Client: The target is an archaeal HEPN domain-containing protein: MKSKEKVDLFFERAENFLKGAQERFQDSDWDLTCFMAEQSAQLYLKAIILEKTGDFPKTHSIKELFSTLYNITKNERFKYNRQKLRFLEAAYFNARYFTISYDEKDAEDALKIVNEVKKLVGSIRSDKKKK

The starting antibody Fv is: VH: QVQLVQSGAEVKKPGSSVKVSCKASGGTFLNYLIHWVRQAPGQGLEWMGEIFPVTDDTDYNQRFKGRVTITADESTSTAYMELSSLRSEDTAVYYCARFRIGRGVPGIDIWGQGTLVTVSS VL: DIVMTQTPLSLSVTPGQPASISCRSSQSSSGILLDDDLHWYLQKPGQSPQLLIYEISNRASGVPDRFSGSGSGTDFTLKISRVEAEDVGVYYCMQVSGDQDTFGQGTKLEIK

Backbone model:
Amino acid sequence: MKSKEKVDLFFERAENFLKGAQERFQDSDWDLTCFMAEQSAQLYLKAIILEKTGDFPKTHSIKELFSTLYNITKNERFKYNRQKLRFLEAAYFNARYFTISYDEKDAEDALKIVNEVKKLVGSIRSDKKKK
Amino acid sequence: QVQLVQSGAEVKKPGSSVKVSCKASGGTFLNYLIHWVRQAPGQGLEWMGEIFPVTDDTDYNQRFKGRVTITADESTSTAYMELSSLRSEDTAVYYCARFRIGRGVPGIDIWGQGTLVTVSS
Amino acid sequence: DIVMTQTPLSLSVTPGQPASISCRSSQSSSGILLDDDLHWYLQKPGQSPQLLIYEISNRASGVPDRFSGSGSGTDFTLKISRVEAEDVGVYYCMQVSGDQDTFGQGTKLEIK
């Protein structure tokens, strides 16, 4: 699979996870909302790293993905709130290792964070200068 | 409810190291970050670092990098902070605190009782 | 590194009167970094710190509604509408960043 095709696939999967998270929110499934929001954010970040460098990290750490993007772009917006990034990361581990239940407020926050990630990633995509 | 219980006060000589423990009594470290904060006599609070016990990922205040090691044992719900190459200015009360990852649920953030470490020759 | 500057460093208040404590971050916000990043702690005499306000304006559990927080960008304020004797202690702002947590110097509140 060519690098461009892989980038497009990652962005498509990120969008599908975001759409899924929004649908799970409407179903009042707060745990799945948080999990799918995490998966979406991770894929957006990996996709843009792949697009800019030709490779992507095999980490699950969203904080490390943000740090990598800061080092690549020098964009201060990638110095994002560490507690929010750790919050989103925990949804991945909770789905695999823990039985902690999220509430509606948690799901709202997860969606807010992933939408902010999507916006930030979109602002730095290849071949585009935007305001 | 959950309490963070820290190890007892210690008196240390310059150049040695100290390891302070912090145990979650009546609970676990699930979905929490464990922070270490110190307070020298008559001074304010100074963040030293944190650990996410599930992954052992750490973040350190650059001021302490190289001297501080933070670890956790998830199976015993115990976190540890080790400070090496002690100096007299490291005399302080050392606190652990756990913060829920995510939006605060009122009353979830809990601090330990503090551990006095005195460094004197 | 971020420096958090609190003013005043000491405050003496007659019971029933208002109090206001300012916290300024040395790092200019370029987005959402500072809007939800700021917390307030109270350390009562002889006690461990306790969370008072989280994410600028949300009261922690059990915190009376006479406490309120506000601010944006680099400038944040904690207000106590009517000071009571139990409010004595040292108030700290704290900012979460991508690299570290940073406390202000503290503001000692005393009853006059």

Consultant: The structures and binding effects here, however plausible, are computed rather than measured.

Client: Numbering sequentially along each chain, what do light Q27K and light D101W do together?

Consultant: Predicted affinity falls. Light Q27 has no stable contact, while light D101 forms a salt bridge with target R82. Tryptophan cannot replace that charge, a plausible cause, but the variant cannot be placed reliably and neither swap is isolated. The start remains the parent sequence.

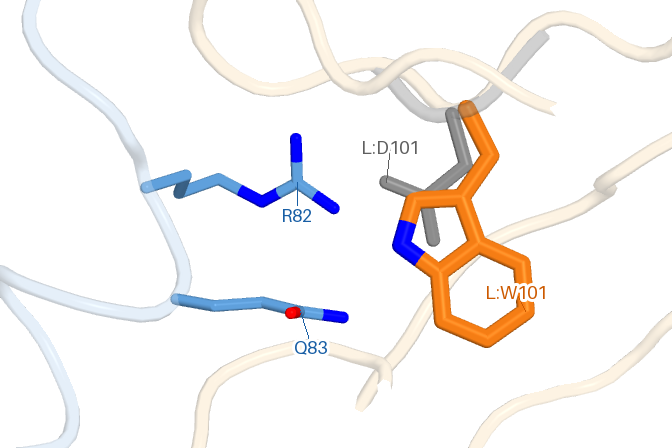
Light D101W overlaid on the earlier pose near target R82 and Q83, with the old side chain gray, the new orange and the target's residues blue. Throughout, dashed lines are the polar contacts of just the one model drawn; the description keeps to bonds found in a majority of the models.

Client: What about heavy L30I?

Consultant: Predicted affinity holds about level, so the swap is not kept. Leucine makes no lasting contact and isoleucine only grazes target T99, suggesting a peripheral position.

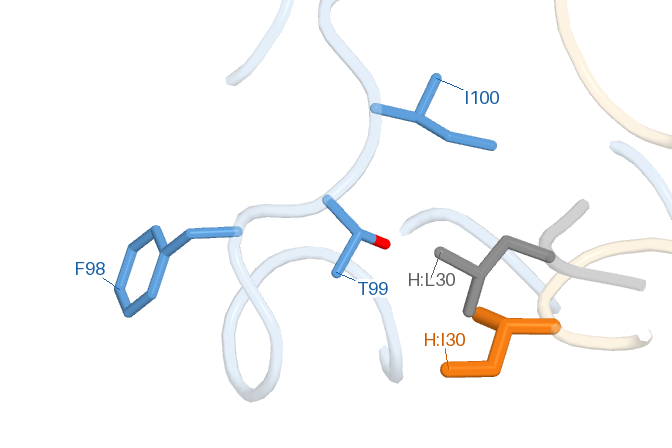
Heavy L30I beside target F98, T99 and I100.

Client: And heavy L33E with light D101Q?

Consultant: That variant is a poorer predicted binder. Heavy 33 trades packing against target R86 for salt bridges to R82 and R86 and a hydrogen bond to Q83. However, light 101 loses its bridge to target R82, and bridges from heavy D57 and light D36 also disappear. The new charge pairs apparently fail to cover the losses.

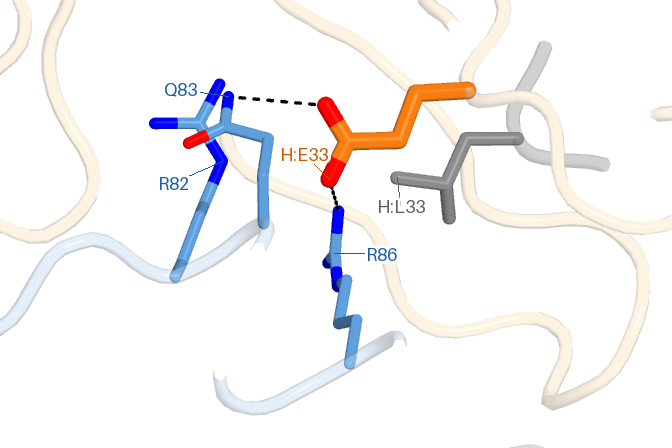
Heavy L33E with target R82, Q83 and R86.

Client: How do heavy L30V, heavy N31S and light S97D fare?

Consultant: They leave predicted affinity essentially unchanged, and the parent sequence stands. Heavy V30 now rests against target T99, but heavy 31 still meets target I100, and light 97 retains its backbone hydrogen bond to target R82. Such a bond need not depend on the side chain.

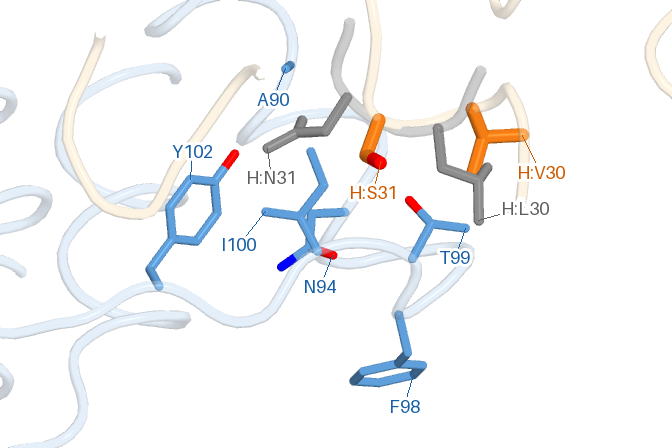
Heavy N31S and L30V near target N94, T99 and I100.

Client: What happens with heavy E50R?

Consultant: Predicted affinity falls sharply. The glutamate pairs with target R82, so arginine probably turns attraction into repulsion. That is an inference, since the variant has no dependable modelled pose.

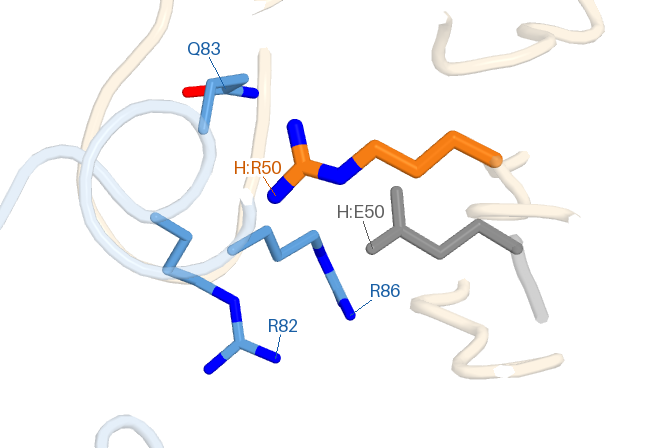
Heavy E50R with target R82, Q83 and R86.

Client: And heavy L33Y?

Consultant: This swap is predicted to strengthen binding and enters the parent sequence. Both residues lie against target R86, but an aromatic ring may suit arginine's flat, charged end better. The pose also moves: heavy E50 gains a bridge to target R86 as heavy D57 and D59 lose theirs, so the benefit may extend beyond the ring.

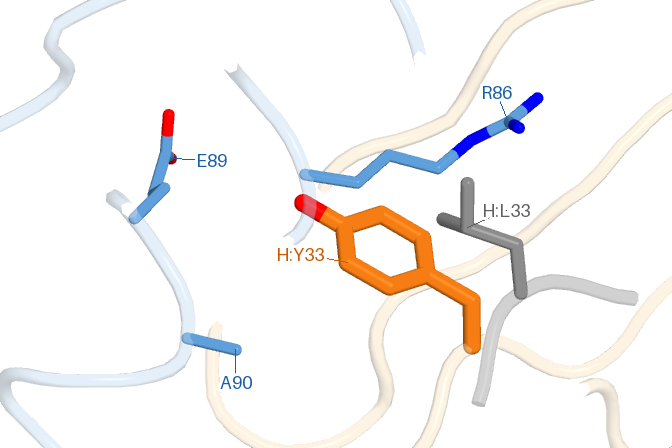
Heavy L33Y beside target R86, E89 and A90.

Client: What comes of combining heavy P106F, light I32F and light G98K?

Consultant: Predicted affinity rises, and all three carry forward. Heavy P106 only brushes target S101, whereas phenylalanine lies against target K84, F87 and D109. Light I32 already touches target F66, E116, V117 and L120; phenylalanine adds target Y80, L85 and I113, plus backbone hydrogen bonds with R77, K79 and N81.

Light 98 goes from almost no contact to meeting target K79 and Y80, with a backbone bond to R82. Fuller coverage of hydrophobic surface probably helps, but the pose shifts and this step cannot apportion credit.

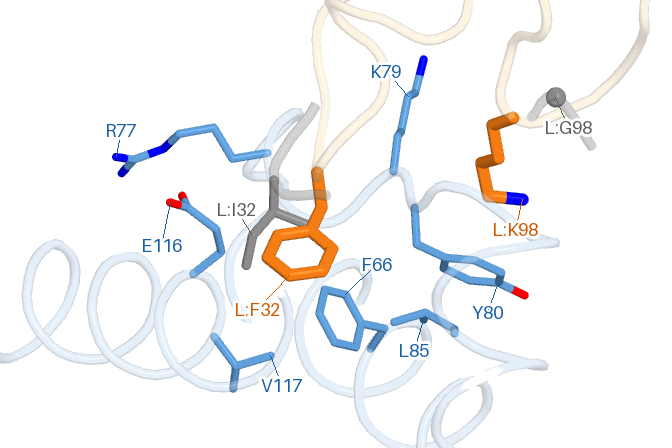
Light I32F and G98K among target F66, K79, Y80, L85 and V117.

Client: What does light D99M do?

Consultant: It is predicted to weaken binding. Either residue only skims target R82, so local contacts explain little. Elsewhere, heavy R103 loses its salt bridge to target D103, which may contribute.

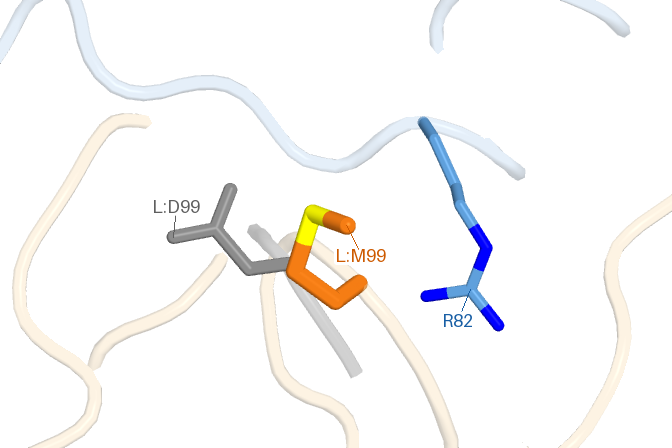
Light D99M near target R82.

Client: How about light V96A with light K98S?

Consultant: The result is a better predicted binder and becomes the parent sequence. Light 96 gives up faint contacts with target R82 and Q83. Light 98 still touches target K79 but loses its contacts with Y80 and R82. Smaller side chains might ease the loop's fit, though the contacts do not explain the gain.

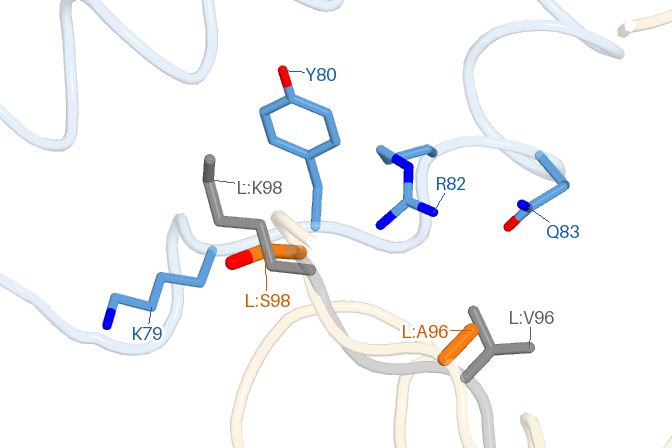
Light K98S and V96A with target K79, Y80, R82 and Q83.

Client: And light G31H?

Consultant: Here predicted affinity falls. Glycine lightly touches target E76, R77 and K79, while histidine settles against K79. Heavy-chain contacts also rearrange. The loop may need glycine's flexibility next to light F32 more than it needs extra packing.

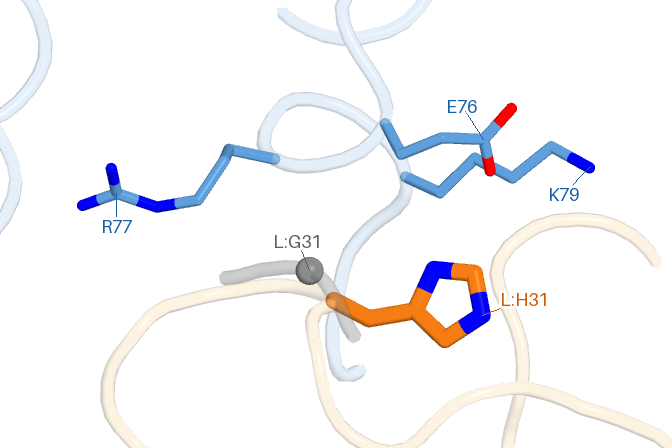
Light G31H beside target E76, R77 and K79.

Client: What follows from heavy E50W, heavy F99N and light S30D?

Consultant: They give a much poorer predicted binder. Heavy 50 exchanges its bridge to target R82 for packing against R86, heavy 99 loosens its contact with target Q83, and light 30 remains marginal. Losing the acid fits the heavy E50R result, although the other swaps may share the blame.

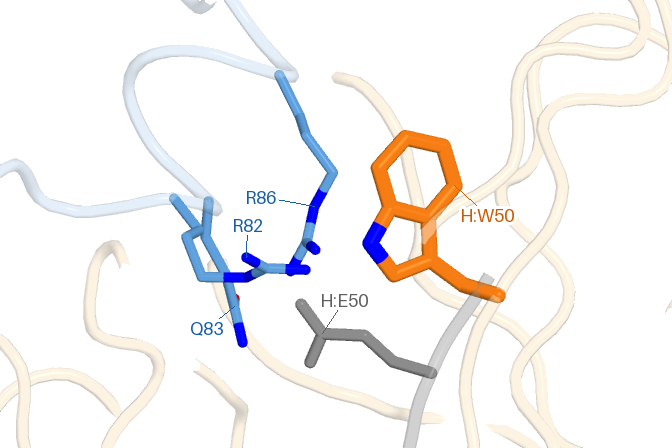
Heavy E50W with target R82, Q83 and R86.

Client: And the step with heavy F99Y, heavy G102T and light G31D?

Consultant: It is predicted to weaken binding greatly. Heavy Y99 adds a hydrogen bond to target Q83, and heavy 102, previously hardly engaged, reaches target I100 and Y102. But light 31 loses its faint contacts, and light F32 loses target F66 and its backbone bonds to R77 and K79. Disturbing that loop may outweigh the gains, again suggesting a role for glycine.

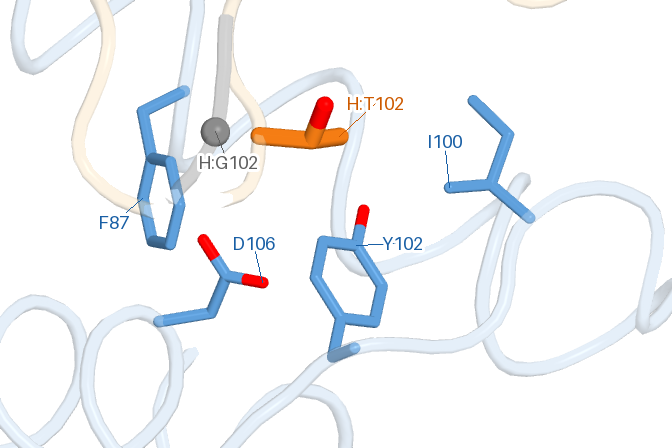
Heavy G102T among target F87, I100, Y102 and D106.

Client: What is the effect of light E55R?

Consultant: Predicted affinity falls. A salt bridge with target K84 gives way to neighboring positive charges, so repulsion is a likely cause.

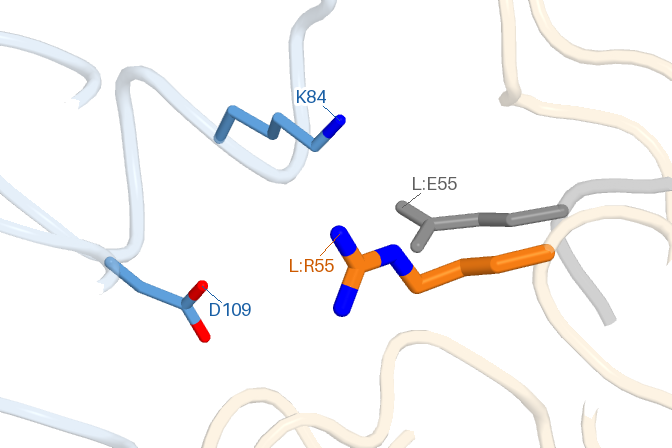
Light E55R near target K84 and D109.

Client: And light D37G?

Consultant: Predicted binding stays about the same, and the parent sequence keeps aspartate. Glycine loses a hydrogen bond to target N81, which evidently adds little, perhaps because water can substitute.

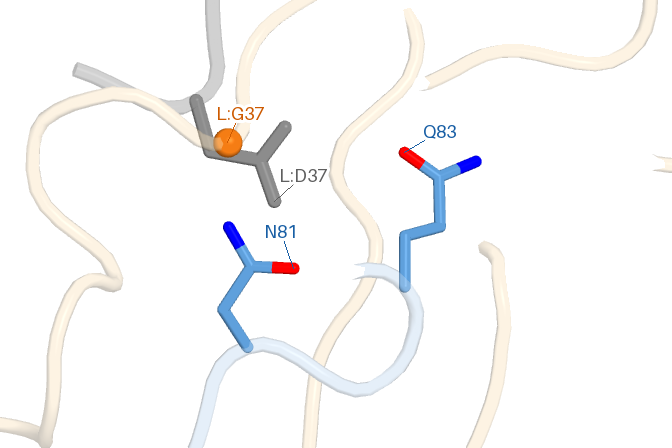
Light D37G beside target N81 and Q83.

Client: What about heavy F106Q with light F32L?

Consultant: Predicted affinity falls steeply. Heavy 106 leaves target K84, F87 and D109 and merely grazes D106. Light 32 keeps only glancing contacts and loses its backbone bonds, and the pose shifts. Either missing ring could be responsible.

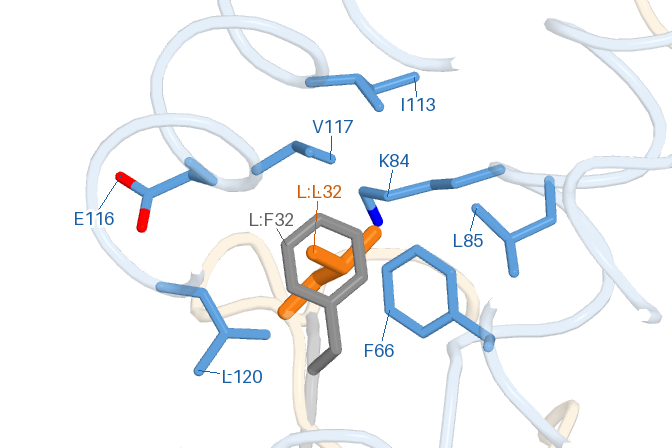
Light F32L, from the paired swaps, near target F66, L85, I113 and V117.

Client: And light F32L alone?

Consultant: It too is a far poorer predicted binder. Leucine retains target F66 and E116 but loses the wider hydrophobic patch and the backbone bonds. This isolates light F32 as important, probably because its broad ring fills the site and steadies the loop.

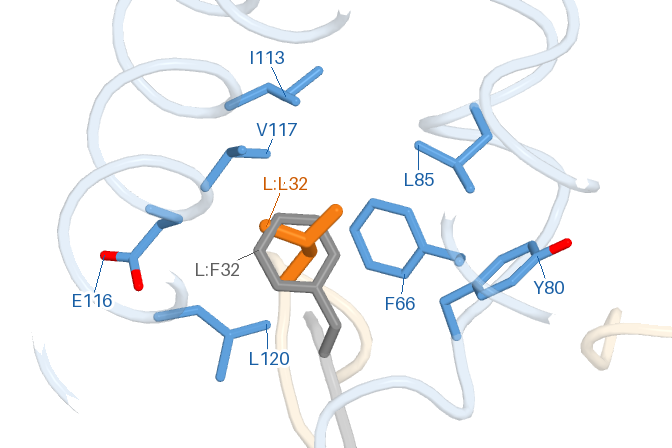
Light F32L among target F66, Y80, I113, E116 and L120.

Client: How does heavy D57S fare?

Consultant: Predicted affinity rises, and the swap is kept. Aspartate bridges to target K63 and R86 but sits near the similarly charged E89; serine has no persistent contact. Meanwhile, heavy Y33 gains a hydrogen bond to target E89, and heavy E50 a bridge to target K63. Relieving repulsion may be worth more than the original bridges.

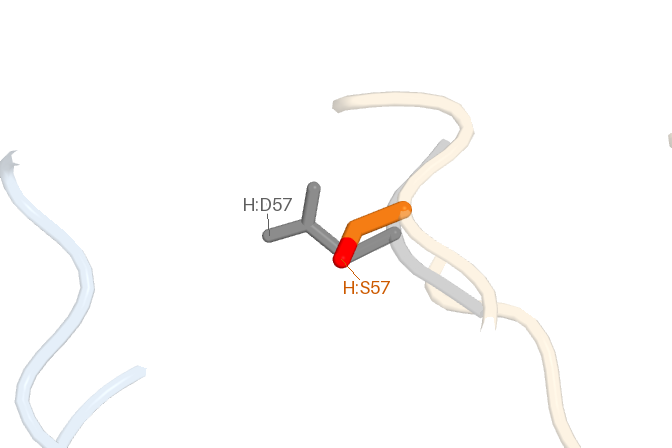
Heavy D57S, with the old binder overlaid on the new pose and no target residue close enough to draw.

Client: Which design ranks highest overall?

Consultant: The one carrying heavy L33Y, D57S and P106F with light I32F, V96A and G98S. It is a far better predicted binder than the start, with a confidently modelled interface: VH: QVQLVQSGAEVKKPGSSVKVSCKASGGTFLNYYIHWVRQAPGQGLEWMGEIFPVTDSTDYNQRFKGRVTITADESTSTAYMELSSLRSEDTAVYYCARFRIGRGVFGIDIWGQGTLVTVSS VL: DIVMTQTPLSLSVTPGQPASISCRSSQSSSGFLLDDDLHWYLQKPGQSPQLLIYEISNRASGVPDRFSGSGSGTDFTLKISRVEAEDVGVYYCMQASSDQDTFGQGTKLEIK

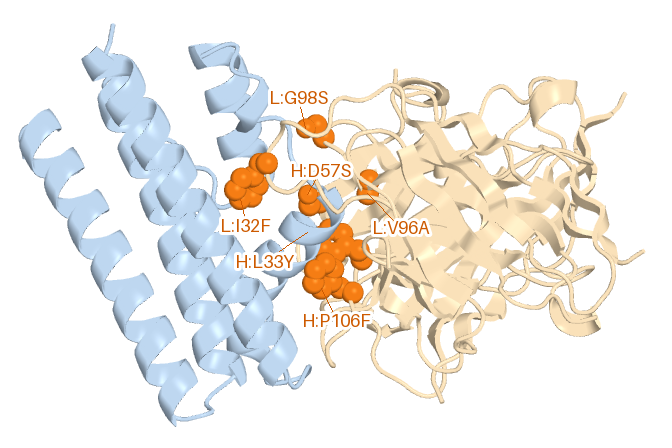
The final complex, with the target pale blue, the binder pale orange and side chains that differ from the start as orange spheres.

Client: So what does this target want from a binder?

Consultant: The predictions favor phenylalanine at light 32, against target F66, Y80, I113, V117 and L120, with glycine beside it at light 31. They favor tyrosine at heavy 33, against target R86 and E89. Heavy F106 covers target F87, and small residues suit light 96 and 98, though those three are only judged in combinations.

They also favor acids facing the target's basic residues: heavy E50 and, less certainly, light D101 toward target R82 and R86, and light E55 toward target K84. Heavy 57, near target E89, does better as serine than as aspartate.

For predicted affinity, avoid reversing the paired charges, shrinking light F32, replacing light G31 or putting methionine at light 99. Extra contacts elsewhere may not repay disturbing these anchors.